User: How does this starting nanobody sit on its target, a DUF4279 domain-containing protein from Paenibacillus?

Target: MKKTNVMVEFIITGDELNPNMVTEKLEMIPHHNWLKGDAIPGKSLTRKDSCWIISTGYEESLDINEQLEKMINRLSKKTNVLKEIKAMYNLDFLFAIIVNVENNEKPSMYFDSRFIEFTNDIKSEFYIDLYIY

Nanobody: EVQLAESGGGLVEPGGSLRLSCAASGRVFIHTVYGWGRQAPGKQRELVATIGFRGKTDYVDSVKGRFTISRDNAKNTVYLQMNSLKPEDTAVYYCNAEKEYGIDAGPDSWGQGTQVTVSS

In silico complex, binder last:
Amino acid sequence: MKKTNVMVEFIITGDELNPNMVTEKLEMIPHHNWLKGDAIPGKSLTRKDSCWIISTGYEESLDINEQLEKMINRLSKKTNVLKEIKAMYNLDFLFAIIVNVENNEKPSMYFDSRFIEFTNDIKSEFYIDLYIY
Amino acid sequence: EVQLAESGGGLVEPGGSLRLSCAASGRVFIHTVYGWGRQAPGKQRELVATIGFRGKTDYVDSVKGRFTISRDNAKNTVYLQMNSLKPEDTAVYYCNAEKEYGIDAGPDSWGQGTQVTVSS
């Protein structure tokens, strides 16, 4: 029986993004990256933009802040570099919060001041993909 | 899975217009890229227009200025307005949906298609 689980991804994207540059500047290895125009394995389409992505992976959780805090902790010493590359390459930052609710076990989903301050500081957006099973 | 239902195809004379619709349902991602592809008899399917969540569009050269893709996010519906139609636009038109940023994207989702025939 599956349990309610949460994944948080931090996504850097943009037409001019160089994922290798991001890896080097942040000194962080991404879980996924691609360039605009790259083939998507097994699909007829190509990538519409370039992306650099790190992830918590899916974890059993009843509180999205467990995953948000893990992600912010990984990025907390990188704020100045993030701001620099965003301005230099006209990049967008996104937090994707993917929630799979199992058996009506709804997680806590609130945004604390640390998250709000962090996302505002780096000019990041966020969104929730909520799936109820 | 996302489910796609196309409508609006038909027979039209050269120079005419059609508006195709595609309704998306099921597991629709919030950052979906919609597209329209077409496949003429004996040809490979080609993607002719795409639209991202924030409205960024892209078109192949053969339809630029004649076709317009648009979307209504509240209805999970995408449209293709086809003007100045030519016989070479004759094809089955398919709606496509993919997650814009890709990490959790499932397989390509295509609809069942709607026939567009342009003949005198």

Expert: Numbering each chain sequentially, CDR1 lies against the target's Y127, D129, Y131 and Y133, while CDR2 forms salt bridges with its D15 and E125. In CDR3, Y101 rests on the target's I11, T13 and L94, and E98, G106 and D108 meet its loop around K43. All structures and binding changes here are computed, not measured.

User: In CDR3, G102 only grazes the target's W34 and R47. What does G to S at position 102 do?

Expert: The variant is predicted to bind more tightly and becomes the reference, the design that further edits build on. The S102 backbone hydrogen-bonds to the target's R47, perhaps because serine limits the loop's flexibility. Meanwhile, the binder's I30 loses its contacts with the target's Y127 and D129.

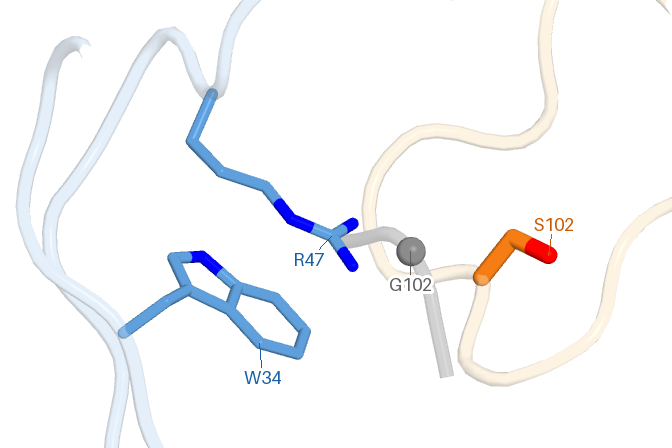
G to S at position 102 near the target's W34 and R47, with the old side chain gray, the new one orange and target residues blue. Only one of the repeated predictions is pictured each time, with dashes for its possible hydrogen bonds; only those that persist from model to model count as bonds in the text.

User: CDR1's F29 brushes the target's Y131. What about F to P at position 29?

Expert: The modelled interaction gets stronger, so this is the new reference. P29 barely reaches the target's D129 and Y131, but the binder's I30 recovers its lost contacts and V33 gains the target's L45. Proline probably helps by shaping CDR1.

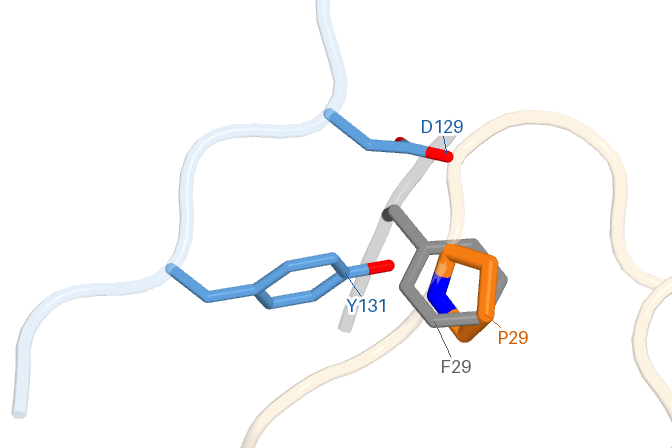
F to P at position 29, with the target's D129 and Y131.

User: Y101 now packs against the target's I11, W34, C51 and L94. How does Y to D at position 101 fare?

Expert: It is predicted to bind far more weakly, and the reference stays. D101 loses that packing and sits near the target's E9. Replacing an aromatic ring on a hydrophobic patch with a charge beside a like charge is the likely cost.

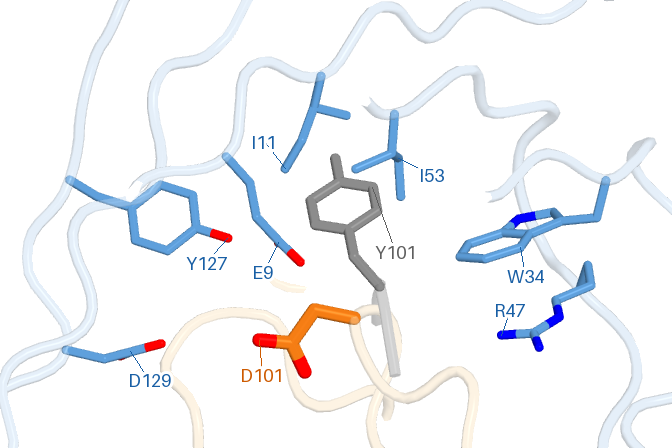
Y to D at position 101, with target residues including E9, I11 and W34.

User: CDR3's I103 lies against the target's H32 and W34. And I to N at position 103?

Expert: Predicted binding is about the same, so the edit is not kept. N103 still touches the target's H32 and trades W34 for a hydrogen bond to R47, possibly an even exchange.

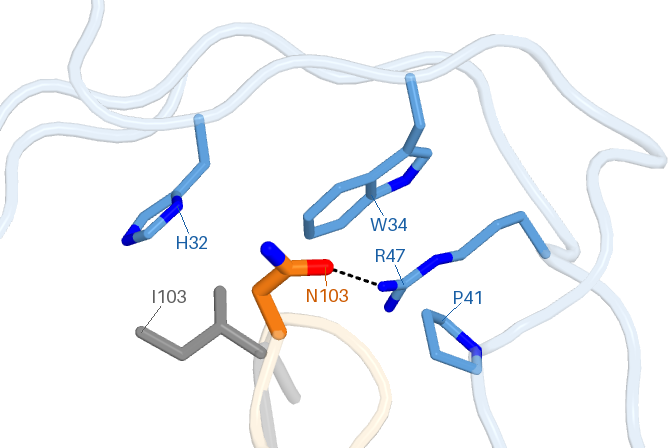
I to N at position 103, with the target's H32, W34, P41 and R47.

User: The binder's A105 skims the target's P41. What follows from A to T at position 105?

Expert: The modelled interaction hardly changes, and the reference stands. T105 packs against the target's P41, but the binder's I103 loses the target's W34, which may offset the gain.

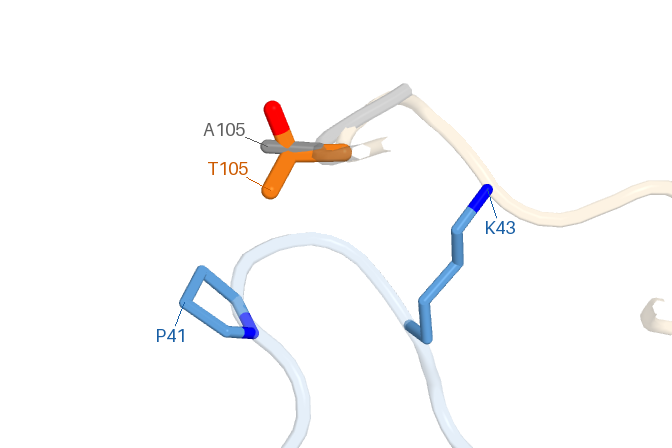
A to T at position 105, with the target's P41 and K43.

User: The binder's R27 packs on the target's Y131 and Y133 and hydrogen-bonds to its I132 backbone. E100 sits near the target's like-charged D49, and I103 touches its H32 and W34. What about combining R to F at position 27, E to F at position 100 and I to M at position 103?

Expert: This variant is predicted to bind much more weakly and is dropped. It has no reliable modelled pose, so its contacts cannot be read, and no single edit can be blamed.

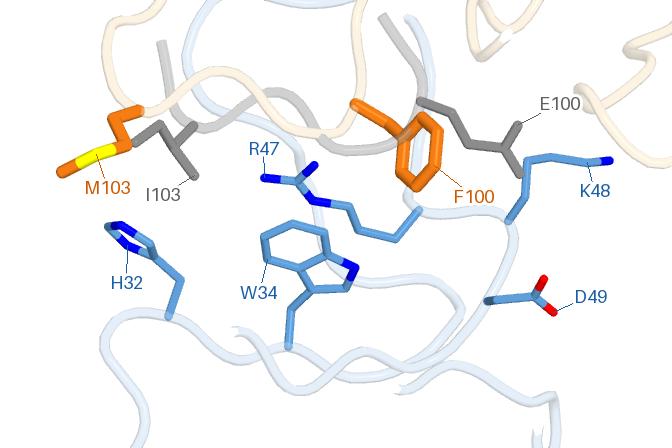
E to F at position 100 and I to M at position 103, laid onto the reference's pose near the target's H32, W34 and D49.

User: The binder's E98 packs against the target's K43 and L45, with a salt bridge to K43. What does E to I at position 98 do?

Expert: Predicted binding stays level, leaving the reference in place. I98 keeps both packing contacts without the salt bridge, suggesting that the charge is dispensable.

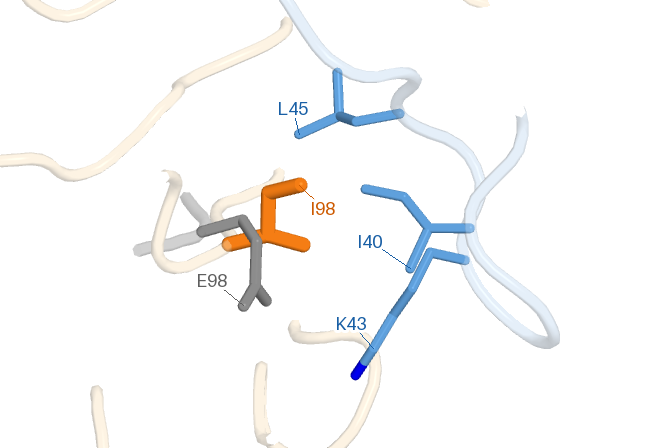
E to I at position 98, with the target's I40, K43 and L45.

User: In the reference, CDR2's R54 only just reaches the target's D92 and L94. What about R to N at position 54?

Expert: There is no appreciable change in predicted binding, and the edit is set aside. N54 makes no lasting contact, so the arginine probably contributes little here.

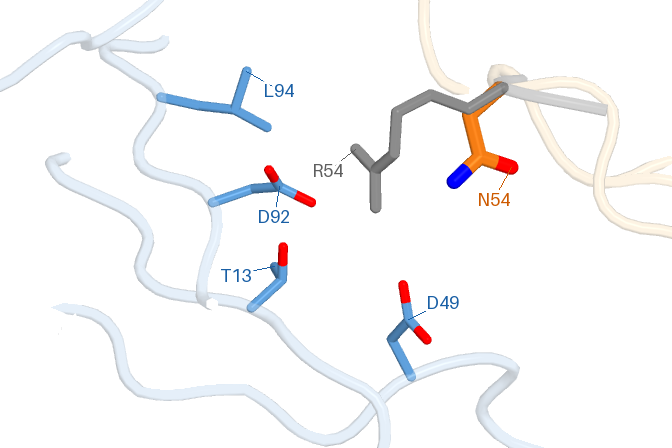
R to N at position 54, with the target's T13, D49, D92 and L94.

User: With I103 against the target's H32 and W34, how does I to V at position 103 compare?

Expert: The modelled interaction is about as strong, and the reference holds. V103 touches the same residues, so isoleucine's extra carbon seems unnecessary.

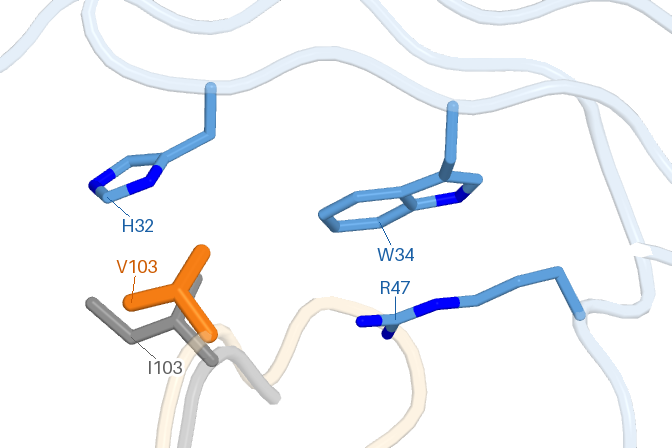
I to V at position 103, with the target's H32, W34 and R47.

User: The binder's I30 packs on the target's Y127, its backbone bonding to D129. G52 grazes the target's K48, and I103 meets its H32 and W34. What comes of I to S at position 30, G to S at position 52 and I to N at position 103 together?

Expert: The combination is predicted to bind more tightly and becomes the reference. S30 keeps both contacts, S52 packs against the target's K48, and N103 retains only its H32. The added packing may help, but this variant cannot separate the edits.

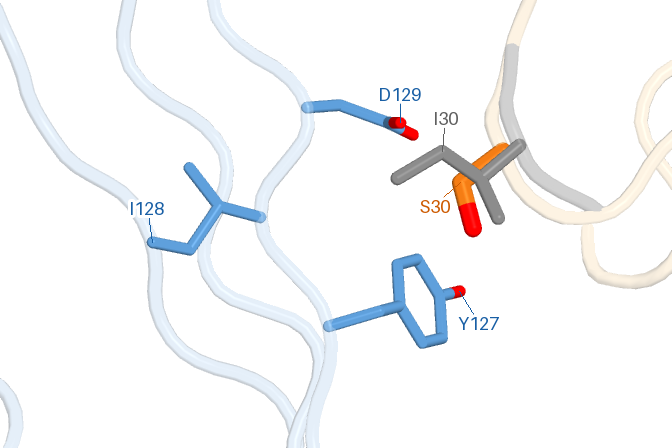
I to S at position 30, with the target's Y127, I128 and D129.

User: The binder's T50 touches the target's L45 and hydrogen-bonds to its K48. E98 meets the target's K43 and L45, and the G106 backbone bonds to that same lysine. What about T to I at position 50, E to G at position 98 and G to S at position 106?

Expert: The modelled interaction gets far weaker, so none is kept. I50 packs on the target's L45 and K48 without the hydrogen bond, G98 loses contact, and S106 keeps its backbone bond. The binder's P107 and D108 also lose backbone bonds to the target's K43 and S44. A looser hold on this loop is the likely cause, though no edit is isolated.

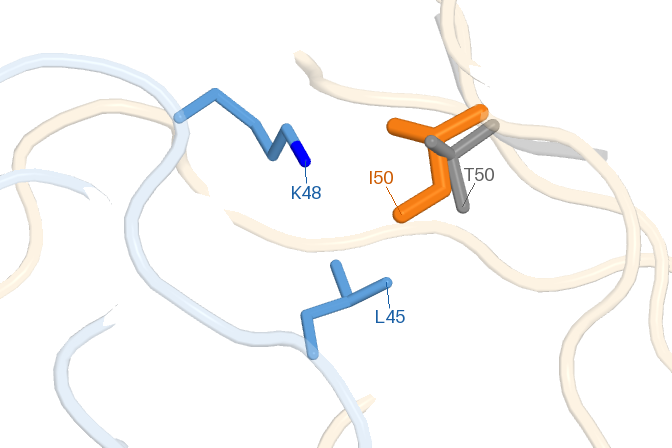
T to I at position 50, with the target's L45 and K48.

User: P29 lightly touches the target's D129 and Y131. What happens with P to I at position 29?

Expert: Predicted binding is much weaker, and proline stays. I29 only brushes the target's D129, while the binder's T50 and S52 lose packing on the target's L45 and K48. Since proline outdoes both phenylalanine and isoleucine with so little contact, backbone shape probably matters most.

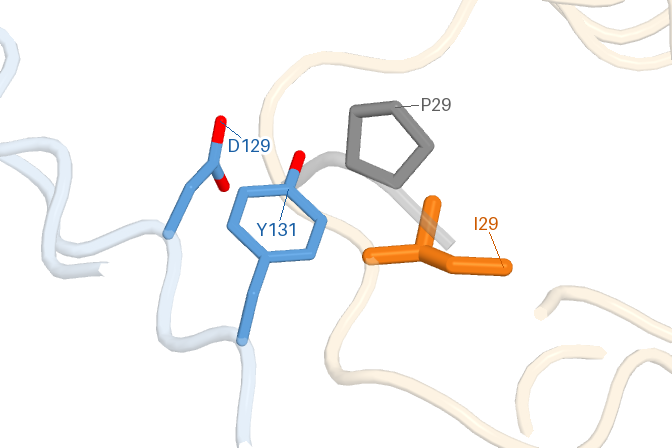
P to I at position 29, with the target's D129 and Y131.

User: N103 rests on the target's H32. What about going back, N to I at position 103?

Expert: The prediction barely moves, so asparagine remains. I103 regains the target's W34, a contact that apparently adds little.

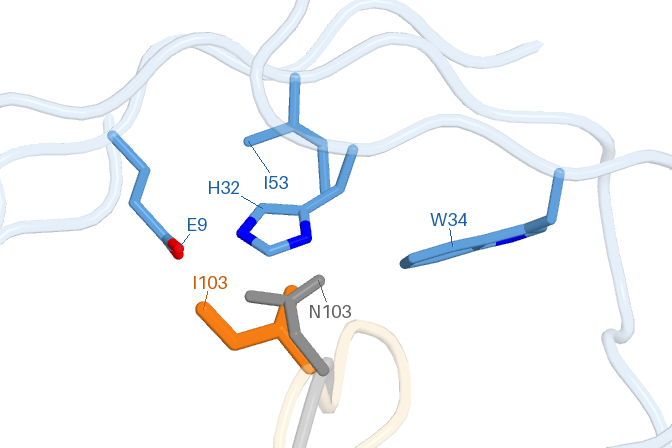
N to I at position 103, with the target's E9, H32, W34 and I53.

User: S30 packs on the target's Y127 and bonds through its backbone to D129. And S to I at position 30?

Expert: Modelled binding is essentially unchanged, as is the reference. I30 makes the same contacts. With both reversals neutral, S52 is the likeliest source of the earlier gain, though it is never tested alone. Its packing on the target's K48 disappears here without penalty, so that contact does not explain the gain.

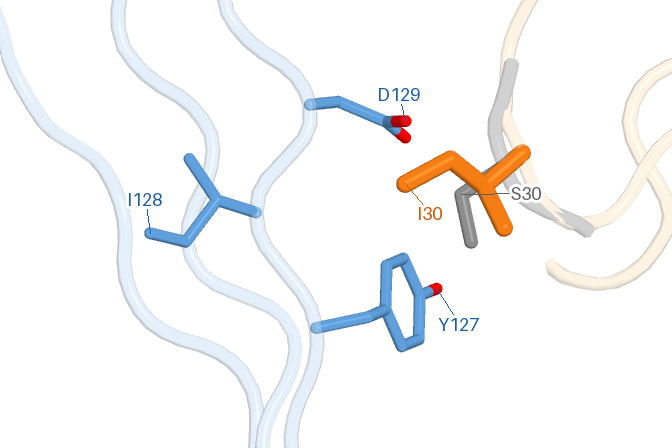
S to I at position 30, with the target's Y127, I128 and D129.

User: CDR3's D108 packs against the target's K43 and S44, hydrogen-bonding to the serine's side chain and backbone. What does D to Y at position 108 do?

Expert: The variant is predicted to bind more weakly and is not kept. Y108 has no stable contact, and the binder's L47, T50 and S52 lose packing along the same target loop. The bulky ring probably cannot replace aspartate's compact hydrogen bonding.

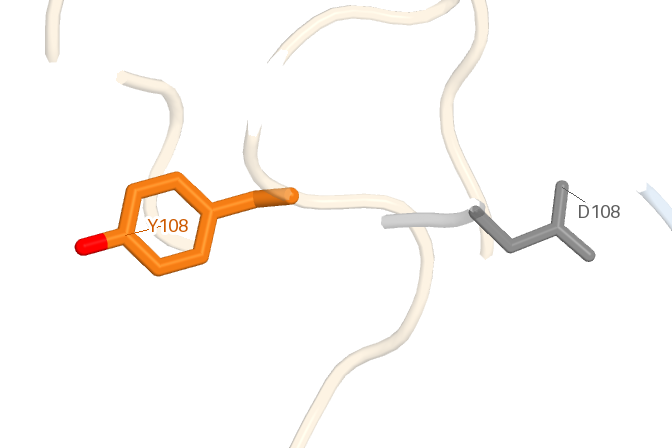
D to Y at position 108, with the old binder laid onto the new pose and no target residue close enough to draw.

User: Which design comes out best, and what does this target want?

Expert: The best carries P29, S30, S52, S102 and N103: EVQLAESGGGLVEPGGSLRLSCAASGRVPSHTVYGWGRQAPGKQRELVATISFRGKTDYVDSVKGRFTISRDNAKNTVYLQMNSLKPEDTAVYYCNAEKEYSNDAGPDSWGQGTQVTVSS

It is predicted to bind far more tightly than the starting design, with moderate confidence in the modelled interface.

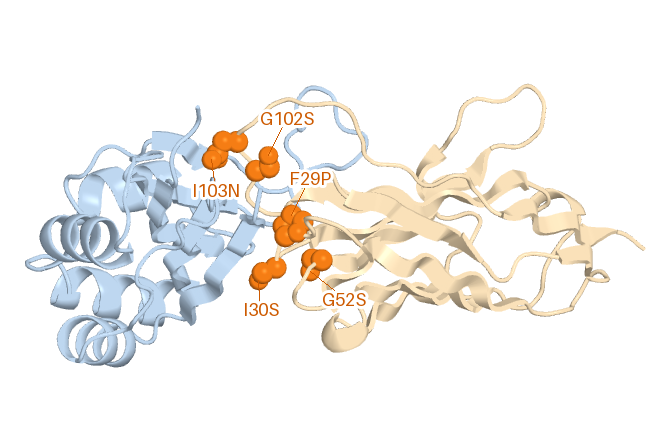
The final complex, with the target pale blue, the binder pale orange and side chains that differ from the start as orange spheres.

The predictions favor tyrosine at binder position 101 on the target's hydrophobic patch around I11 and L94, and a small hydrogen-bonding acid at 108 against its S44. They also favor proline at 29, serine at 102 and probably serine at 52, perhaps for loop shape. Binder positions 30, 54, 98, 103 and 105 tolerate the single edits tried. The things to avoid are a negative charge at 101, a bulky ring at 108, replacing proline at 29, and combined edits that loosen the hold on the target's loop from K43 to K48.